The starting design is an antibody Fv against the HMA domain of the putative cadmium/zinc-transporting ATPase HMA4 from Arabidopsis thaliana. It sits on a mostly helical face of the domain. All structures and binding outcomes here are computed, and none has been checked by experiment.

Target: QKSYFDVLGICCTSEVPIIENILKSLDGVKEYSVIVPSRTVIVVHDSLLISPFQIAKALNEARLEAN

Starting design: VH: QVQLVQSGAEVKKPGASVKVSCKASGYNVTVHKMHWVRQAPGQGLEWMGYIFFYRGSAKYNEKFKGKATMTSDTSASTAYMELSSLRSDDTAVYYCARLGFSGGVSRWYWGQGTTVTVSS VL: DIVMTQSPSTLSASVGDRVTITCKASQSIDISLAWYQQKPGKAPKLLISDASSLQSGVPSRFSGSGSGTEFTLTISSLQPDDFATYFCQQDYGSSLTFGQGTKLEIK

Structure prediction before any mutation:
Amino acid sequence: QKSYFDVLGICCTSEVPIIENILKSLDGVKEYSVIVPSRTVIVVHDSLLISPFQIAKALNEARLEAN
Amino acid sequence: QVQLVQSGAEVKKPGASVKVSCKASGYNVTVHKMHWVRQAPGQGLEWMGYIFFYRGSAKYNEKFKGKATMTSDTSASTAYMELSSLRSDDTAVYYCARLGFSGGVSRWYWGQGTTVTVSS
Amino acid sequence: DIVMTQSPSTLSASVGDRVTITCKASQSIDISLAWYQQKPGKAPKLLISDASSLQSGVPSRFSGSGSGTEFTLTISSLQPDDFATYFCQQDYGSSLTFGQGTKLEIK
Repeated sequence: QKSYFDVLGICCTSEVPIIENILKSLDGVKEYSVIVPSRTVIVVHDSLLISPFQIAKALNEARLEAN
Repeated sequence: QVQLVQSGAEVKKPGASVKVSCKASGYNVTVHKMHWVRQAPGQGLEWMGYIFFYRGSAKYNEKFKGKATMTSDTSASTAYMELSSLRSDDTAVYYCARLGFSGGVSRWYWGQGTTVTVSS
Repeated sequence: DIVMTQSPSTLSASVGDRVTITCKASQSIDISLAWYQQKPGKAPKLLISDASSLQSGVPSRFSGSGSGTEFTLTISSLQPDDFATYFCQQDYGSSLTFGQGTKLEIK
């Protein structure tokens, strides 16, 4: 499954390592892309292992205001 | 496996301070919050705040601003909460807790609790 | 602050009964709700997360439902081990708030 997240907390490229560290820690996340200009995070994931709701919740633990 | 191990019970006199620790293992603490929750005898649970290990920033429940100070040591995977100017009504069990994800499900992990007793 | 209100405060029931406990949020929290069981002198035990997701090792007689502002914990057939206090917890925002608790007592 491919999911798109609006991540309002992305202000610049310095947030990219935070986002990547979070996504790397999640079982079921296979691939991801961070698009800083549009504040978008794209995640390819196994929906049997993790839902879009849980991915957004994980990003919000780092105060990133993901939706 | 995720574990949160807290420091041992403390007995303090009014006016003293205490520092409770919460050592995390089984995950990378760096990009996660550690919450602190207390439970006074016979009472419900109260959220006190959290420390975010990245940048060491904290958010406090207004009730505990000036009473609690939350800090972290990322290299030791440990969160701390210091309580100052202790009073008898600070007697409680203090828990650390974090949100994680396992098996496609959100999961809250809790420390075993640290009992702080304030008596003259 | 998101206020969590539980009802009832105390519930008397017999072994084998079906019981329900309700938790209401002062604003929508989507499904960001957890249920806990707590026995005297013990740390809270997580039963249900994300409103309805049963935790590993928790008996299937426990179930949760709801979204938005109203949530229900149900025990389908009460067992002796189930007499305890139950709390809901929201984790929607950056802060946490807990319901005041429901004490489930033997009738």

Binder residues carry H: or L: for the heavy or light chain, and target residues have no prefix. Numbering is sequential along each chain.

H:Val31 and H:Tyr54 lie against Ile18, H:Phe52 against Ala62, and H:Lys33 and H:Leu99 against Glu61. In CDR-H3, H:Phe101 rests among Leu26, Gln54, Lys57 and Ala58, while the H:Gly104 backbone hydrogen-bonds to Leu49 and Gln54. L:Ile31 covers Phe53, and L:Asp50 and L:Asp91 form salt bridges with Lys57. Each variant is compared with its parent, the best design so far.

## Variant 1

H:Lys33, which lies against Glu61, goes to Ala. This is expected to enhance affinity, and the variant becomes the parent. Alanine still touches Glu61, and H:His32 gains a hydrogen bond to Ser25. The lysine makes no salt bridge despite its charge, so a compact side chain probably fills the spot more comfortably.

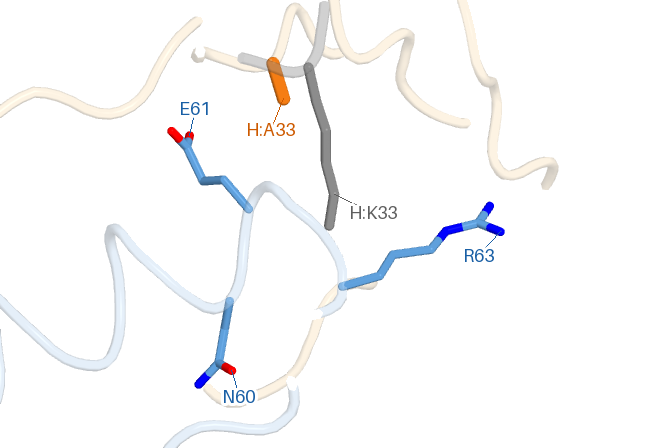
H:Lys33 to Ala near Asn60, Glu61 and Arg63, with the old side chain gray, the new one orange and target residues blue. Here and below, any dashes link polar atoms that lie close in one sampled model; the text follows the consensus of the predictions, so the two can differ.

## Variant 2

H:Ser106 to Thr comes with L:Ser32 to Asp. Both serines graze Lys57, the first also brushing Gln54 and the second Phe53. Predicted binding is about the same, so the parent stays. H:Thr106 hydrogen-bonds to Gln54 and L:Asp32 pairs with Lys57, but L:Ile31 leaves Phe53. Gains and losses may cancel.

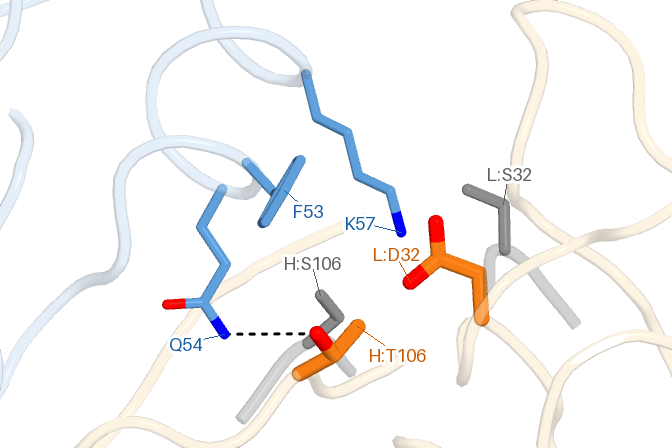
L:Ser32 to Asp and H:Ser106 to Thr beside Phe53, Gln54 and Lys57.

## Variant 3

The replacements are H:Ala33 to Val, H:Ser102 to Gly, L:Asp30 to Glu and L:Ala51 to Gly. Only H:Ala33, on Glu61, and L:Asp30, lightly on Phe53, touch the target. Expected affinity hardly moves, and none is kept. Valine preserves the Glu61 contact, suggesting room for another small nonpolar residue. H:Arg55 gains a salt bridge to Glu15, while H:His32 loses its bond to Ser25.

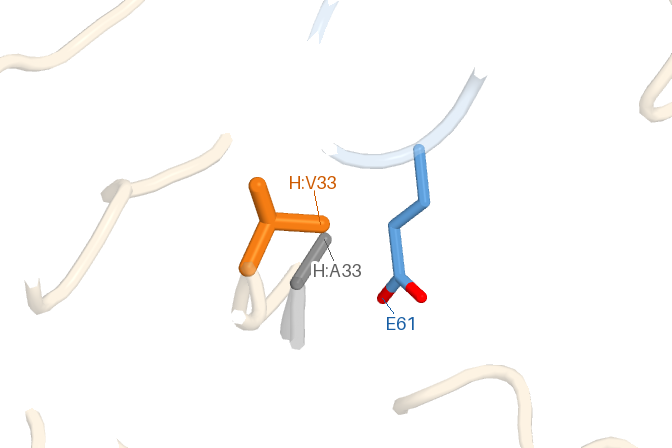
H:Ala33 to Val next to Glu61.

## Variant 4

H:Phe101 to His changes the ring seated among Leu26, Gln54, Lys57 and Ala58. The variant is predicted to bind far worse and is dropped. The model cannot place it reliably on the target. Histidine is smaller and more polar, and likely a poor match for the hydrocarbon surfaces lining this site.

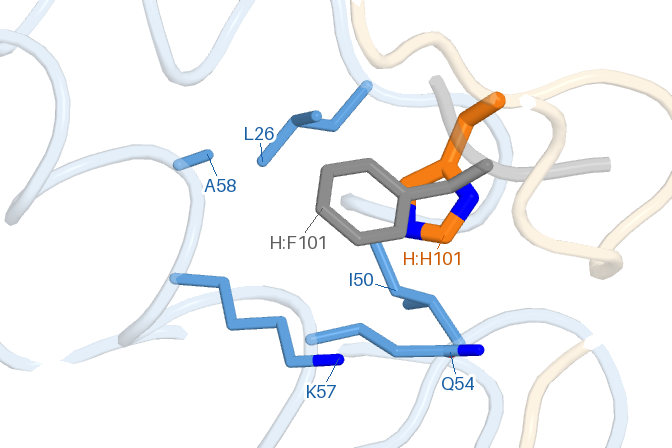
H:Phe101 to His among Leu26, Ile50, Gln54, Lys57 and Ala58.

## Variant 5

H:Arg55, resting on Ile18, goes to Tyr, and L:Ser94, which has no stable contact, goes to Ala. The result is a better predicted binder, and both carry forward. Tyrosine stays on Ile18, H:Val31 gains contact there, H:Phe101 reaches Ile50, and H:Gly104 adds a backbone hydrogen bond to Leu48. An uncharged ring may suit the hydrophobic Ile18 region, though this pair cannot show which replacement matters.

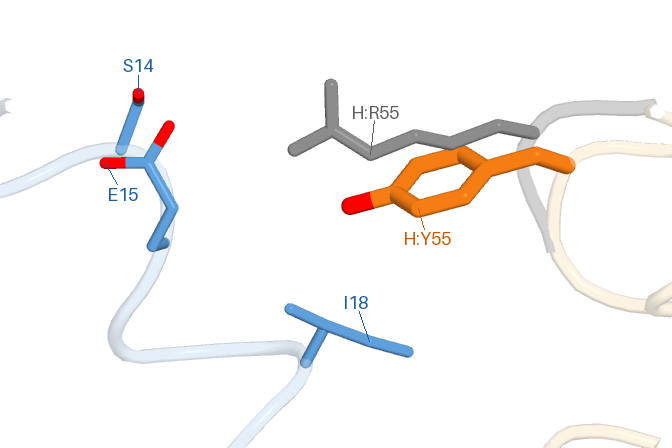
H:Arg55 to Tyr near Ser14, Glu15 and Ile18.

## Variant 6

This variant combines L:Asp30 to Glu, L:Ile31 to Leu, L:Gln55 to Ile and L:Ser95 to Pro. L:Asp30 skims Phe53 and L:Ile31 sits on it, while the others make no lasting contact. The model finds no real difference, and the parent stands. L:Glu30 and L:Leu31 both meet Phe53, and H:His35 bonds to Glu61. Possibly offsetting this, H:Leu99 loses Lys57 and H:Gly104 loses Leu48.

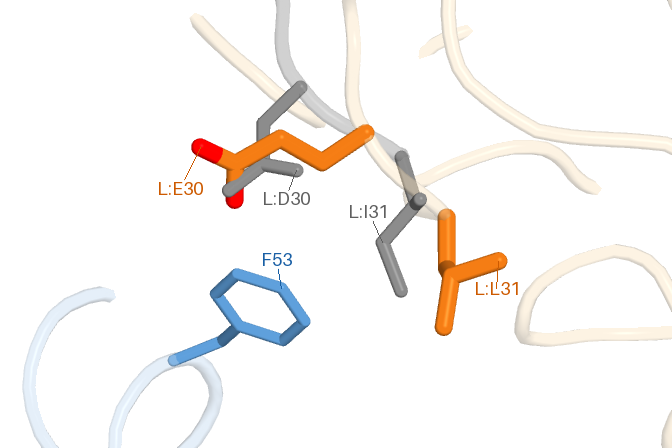
L:Asp30 to Glu and L:Ile31 to Leu beside Phe53.

## Variant 7

L:Asp30 to Glu, L:Gln55 to Ile and L:Ser95 to Pro now come with L:Tyr92 to Gln. Of the old residues, only L:Asp30 reaches the target, brushing Phe53. By the model, this variant is more likely to bind, and it becomes the parent.

L:Glu30 and L:Gln92 just graze Phe53. H:His35 gains a hydrogen bond to Glu61, while some CDR-H3 contacts with Lys57, Ile50 and Leu48 lapse. Variant 6 has much the same shifts, so the contacts do not explain the gain.

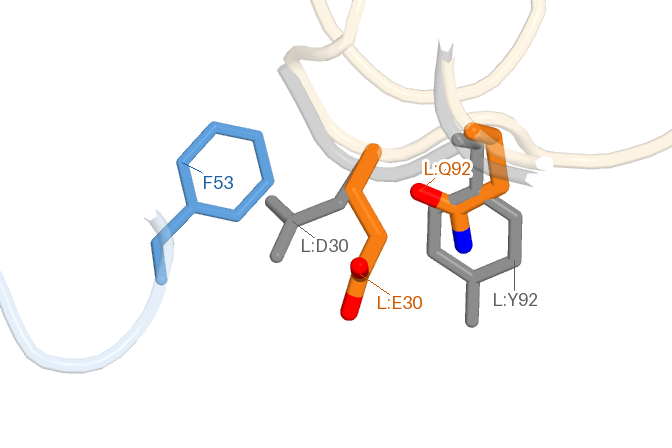
L:Asp30 to Glu and L:Tyr92 to Gln beside Phe53.

## Variant 8

H:Ala33, against Glu61, goes to Asn, and H:Tyr55, now only brushing Ile18 and Ala62, goes to Arg. The pair is expected to reduce affinity sharply and is discarded. Asparagine hydrogen-bonds to Glu61 and arginine pairs with Glu15, but H:Val31 loses Ile18, and H:Tyr50 and H:Phe52 lose contacts with Glu61. The new polar bonds seem to come at the expense of the existing fit.

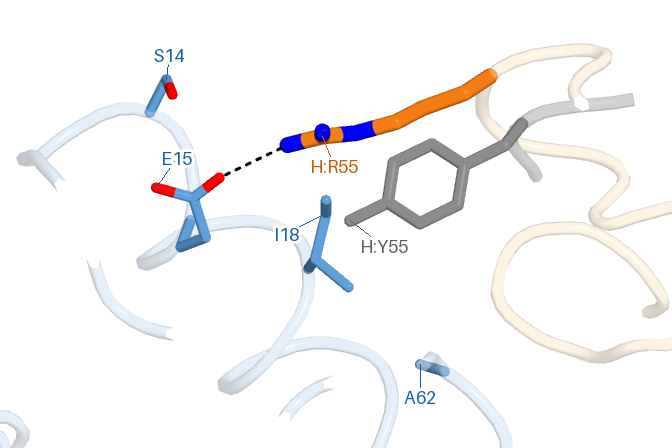
H:Tyr55 to Arg near Ser14, Glu15, Ile18 and Ala62.

## Variant 9

L:Leu33 to Phe alters a residue with no stable target contact, and L:Gln92 to Tyr one that skims Phe53. Predicted affinity is essentially unchanged, and neither is kept. Neither new ring engages the target. Since tyrosine returns without evident cost, L:Gln92 alone is unlikely to explain variant 7.

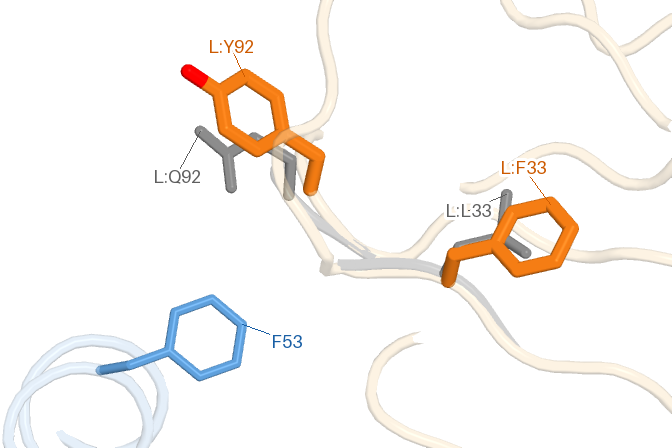
L:Gln92 to Tyr and L:Leu33 to Phe, shown with Phe53.

## Variant 10

The replacements are H:His35 to Tyr, H:Tyr50 to Arg, H:Ala58 to Tyr and H:Phe101 to His. In the parent, the first two hydrogen-bond to Glu61, the H:Ala58 backbone bonds to Arg63, and H:Phe101 occupies its site by Leu26. This is a much poorer predicted binder, so the parent stays.

H:Tyr35 still bonds to Glu61, but H:Arg50 brings positive charge close to Arg63, H:Tyr58 loses the backbone bond, and H:His101 misses Leu26 and Ala58. Histidine alone is damaging in variant 4, and charge repulsion may add to that.

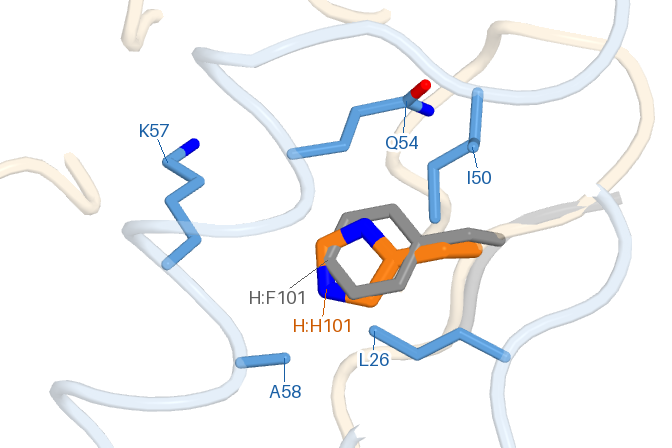
H:Phe101 to His with Leu26, Ile50, Gln54, Lys57 and Ala58.

## Variant 11

H:Tyr54 to Phe removes the hydroxyl from a ring lying on Ile18. The variant is predicted to bind about as well as the parent, which is retained. Phenylalanine makes the same contact, so the ring is probably what counts.

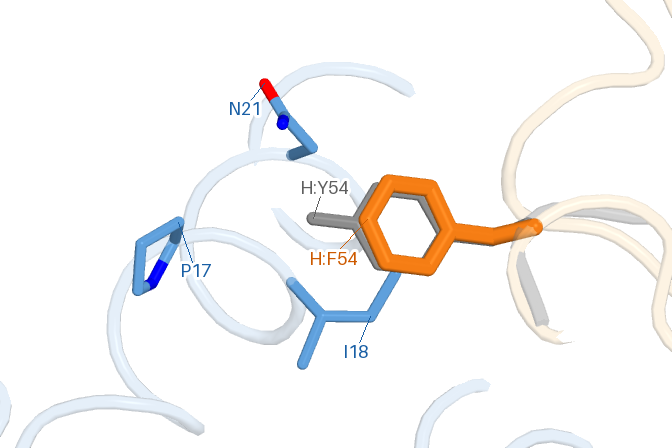
H:Tyr54 to Phe beside Pro17, Ile18 and Asn21.

## Variant 12

Here H:Ala33 to Asn, H:Tyr54 to Thr, H:Lys59 to Gln and H:Phe101 to Leu come together. The old residues touch Glu61, Ile18, Arg63 and the Leu26 site, respectively. Binding is much less likely by the model, and all are dropped. No dependable pose emerges. Removing two aromatic rings plausibly costs hydrophobic contact, but the effects cannot be separated.

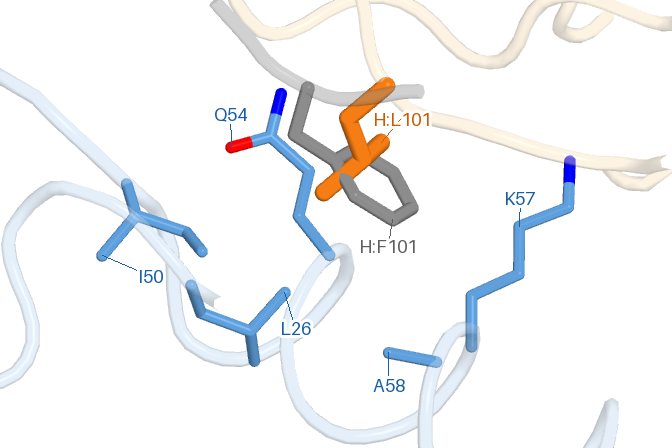
H:Phe101 to Leu among Leu26, Ile50, Gln54, Lys57 and Ala58.

## Variant 13

H:Gly104, whose backbone hydrogen-bonds to Gln54 and the Leu49 backbone, goes to Val. Expected affinity falls steeply, so glycine stays. The binder's position becomes uncertain. A branched side chain probably blocks the close approach, or disfavors the loop shape, that those bonds need.

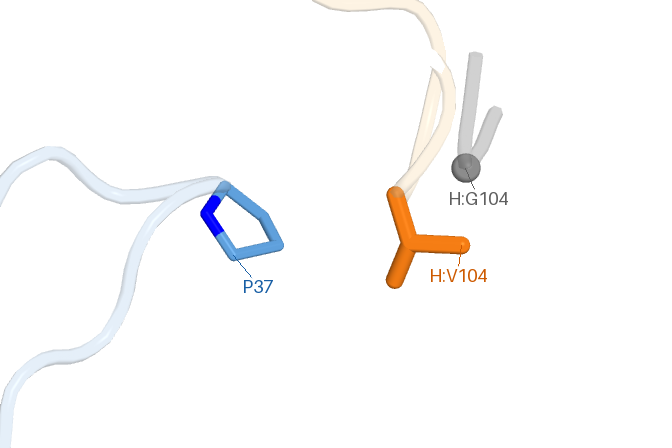
H:Gly104 to Val near Pro37, with the old binder laid onto the new pose.

## Variant 14

L:Gln92, in glancing contact with Phe53, goes to Met. This leaves predicted binding level and is not adopted. Methionine grazes Lys57, and the L:Asp91 backbone gains a bond to that lysine, while contacts elsewhere with Leu26, Phe53 and Gln54 slip. The position looks peripheral and tolerant.

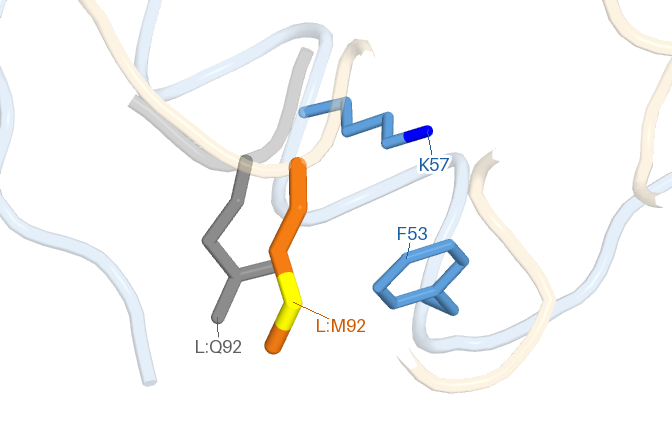
L:Gln92 to Met near Phe53 and Lys57.

## Variant 15

H:Lys59, lying along Arg63, goes to Asp, and L:Ser32, now hydrogen-bonded to Lys57, goes to Phe. The variant is predicted to bind far worse and is set aside.

The new contacts look attractive: aspartate forms a salt bridge with Arg63, and phenylalanine covers Phe53 and Lys57. However, the serine's bond disappears, as do the H:Tyr50 bond to Glu61, the H:Ala58 bond to Arg63 and the L:Ile31 contact with Phe53. Either replacement could be disturbing its neighbors.

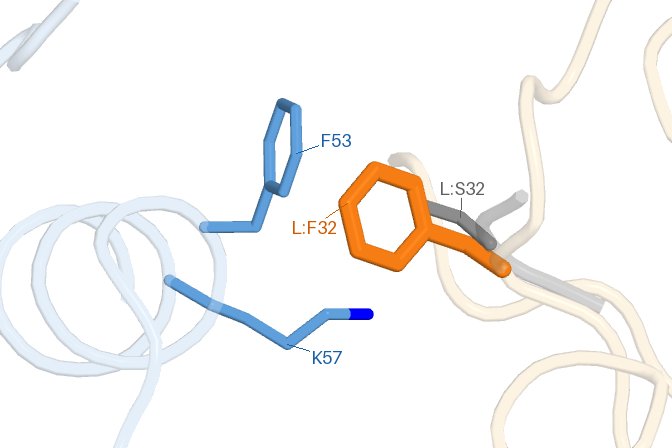
L:Ser32 to Phe beside Phe53 and Lys57.

## Variant 16

H:Tyr55 to Arg is made alone, replacing the ring that brushes Ile18 and Ala62. It is expected to reduce affinity, and tyrosine is kept. Arginine pairs with Glu15 and leans on Ile18, but H:Val31, H:Tyr50 and H:Phe52 lose the same contacts as in variant 8. Reaching Glu15 may shift the heavy chain out of register.

This supports a role for tyrosine in variant 5. The drop is also smaller than in variant 8, implying that H:Asn33 adds harm there.

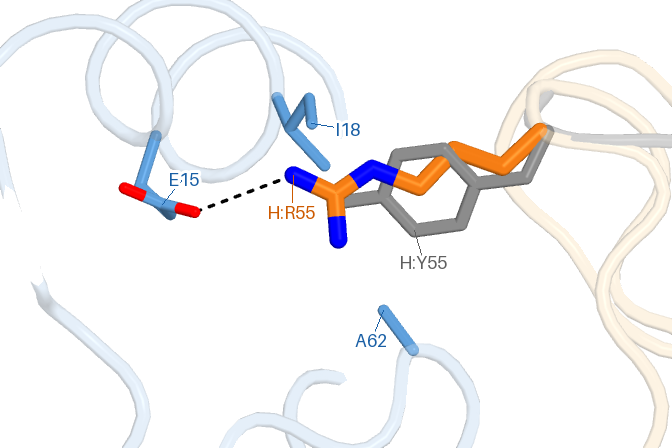
H:Tyr55 to Arg with Glu15, Ile18 and Ala62.

## Variant 17

H:Ala33 to Tyr joins L:Glu30 to Asp, L:Ile55 to Leu and L:Gln92 to Tyr. H:Ala33 touches Glu61, L:Glu30 and L:Gln92 skim Phe53, and L:Ile55 has no stable contact. A far poorer predicted binder results, and the parent remains.

H:Tyr33 spreads over Glu61, Ala62 and Arg63 and bonds to their backbone, while L:Asp30 settles on Phe53. Again H:Val31 loses Ile18, and H:Tyr50 and H:Phe52 lose Glu61 contacts. Crowding by H:Tyr33 is a plausible cause, though it is not isolated.

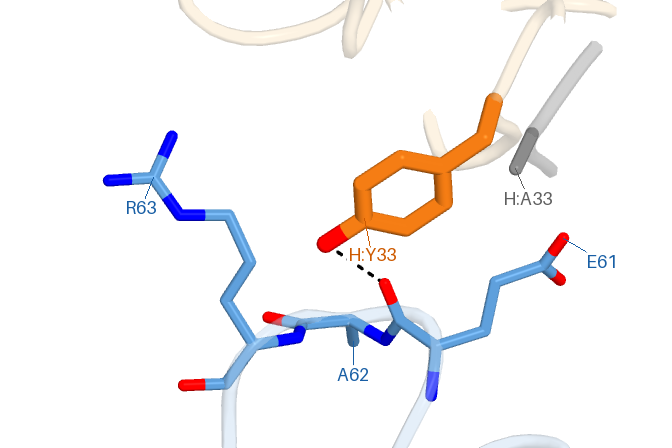
H:Ala33 to Tyr beside Glu61, Ala62 and Arg63.

## Variant 18

The set is H:Ala33 to Asn, H:Phe52 to Met, H:Phe101 to Thr and L:Asp91 to Glu. Beforehand, H:Ala33 touches Glu61, H:Phe52 spans Ile18, Glu61 and Ala62, H:Phe101 fills the Leu26 site, and L:Asp91 pairs with Lys57. The model makes this variant far less likely to bind, and it is discarded. Its pose is too uncertain to interpret, though lost aromatic packing is a reasonable suspect.

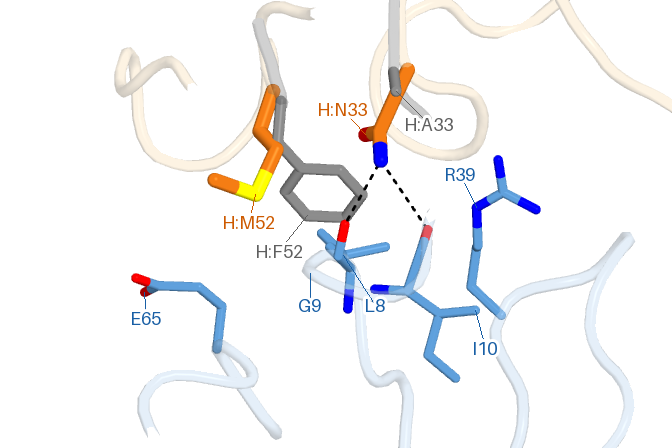
H:Phe52 to Met and H:Ala33 to Asn near Leu8, Gly9, Ile10, Arg39 and Glu65, with the old binder laid onto the new pose.

## Variant 19

This variant carries H:Phe52 to Lys, H:Tyr55 to Phe, H:Gly103 to Trp and L:Asp50 to Phe. The first two old residues sit by Ile18 and Ala62, H:Gly103 grazes Leu48 and Leu49, and L:Asp50 hydrogen-bonds to Gln54. Predicted binding is much worse, and nothing carries forward. There is no trustworthy pose, but charge on a hydrophobic patch, bulk in a close-fitting loop and a lost hydrogen bond could each contribute.

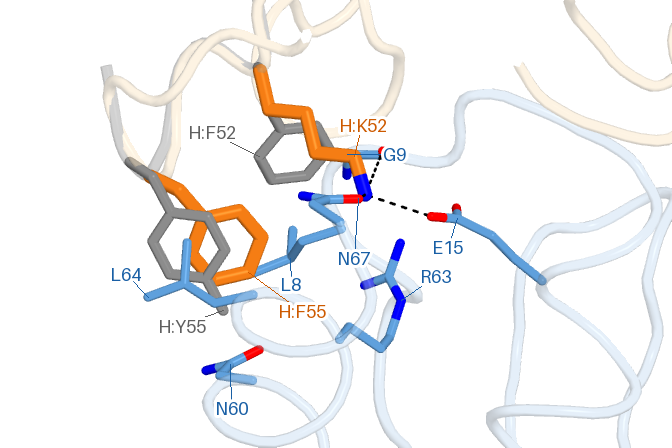
H:Phe52 to Lys and H:Tyr55 to Phe with target residues including Glu15, Asn60 and Arg63, the old binder laid onto the new pose.

## The resulting design

The best design is variant 7. It carries H:Lys33 to Ala, H:Arg55 to Tyr, L:Asp30 to Glu, L:Gln55 to Ile, L:Tyr92 to Gln, L:Ser94 to Ala and L:Ser95 to Pro. It is predicted to bind far better than the start, with moderate confidence in the modelled interface.

Final design: VH: QVQLVQSGAEVKKPGASVKVSCKASGYNVTVHAMHWVRQAPGQGLEWMGYIFFYYGSAKYNEKFKGKATMTSDTSASTAYMELSSLRSDDTAVYYCARLGFSGGVSRWYWGQGTTVTVSS VL: DIVMTQSPSTLSASVGDRVTITCKASQSIEISLAWYQQKPGKAPKLLISDASSLISGVPSRFSGSGSGTEFTLTISSLQPDDFATYFCQQDQGAPLTFGQGTKLEIK

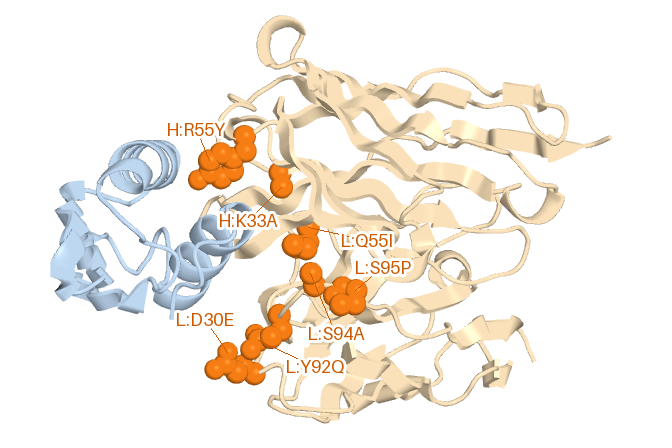
The whole final complex, with the target pale blue, the binder pale orange and side chains that differ from the start as orange spheres.

## What this target wants

The predictions favor phenylalanine at H:101, seated among Leu26, Gln54, Lys57 and Ala58, and glycine at H:104, with its backbone bonded to Leu49 and Gln54. Histidine at the first or valine at the second is enough to cut predicted affinity severely.

Around Ile18 they favor an uncharged, largely aromatic surface made of H:Val31, H:Phe52, Tyr or Phe at H:54, and Tyr over Arg at H:55. Beside Glu61, H:33 does best small and nonpolar, as Ala or perhaps Val, with H:His35 and H:Tyr50 supplying the hydrogen bonds. H:Ala58 and H:Lys59 meet the nearby Arg63.

The favored light chain offers L:Ile31 to Phe53, L:Asp50 to Gln54, and the short polar L:Ser32 and acidic L:Asp91 to Lys57, although none of these is tested alone. L:92 appears permissive.

The predictions argue against bulky or polar residues at H:33, against giving up interface rings, and against adding a salt bridge at the cost of neighboring contacts. New charge pairs with Glu15, Lys57 or Arg63 appear only in variants whose predicted binding is unchanged or worse.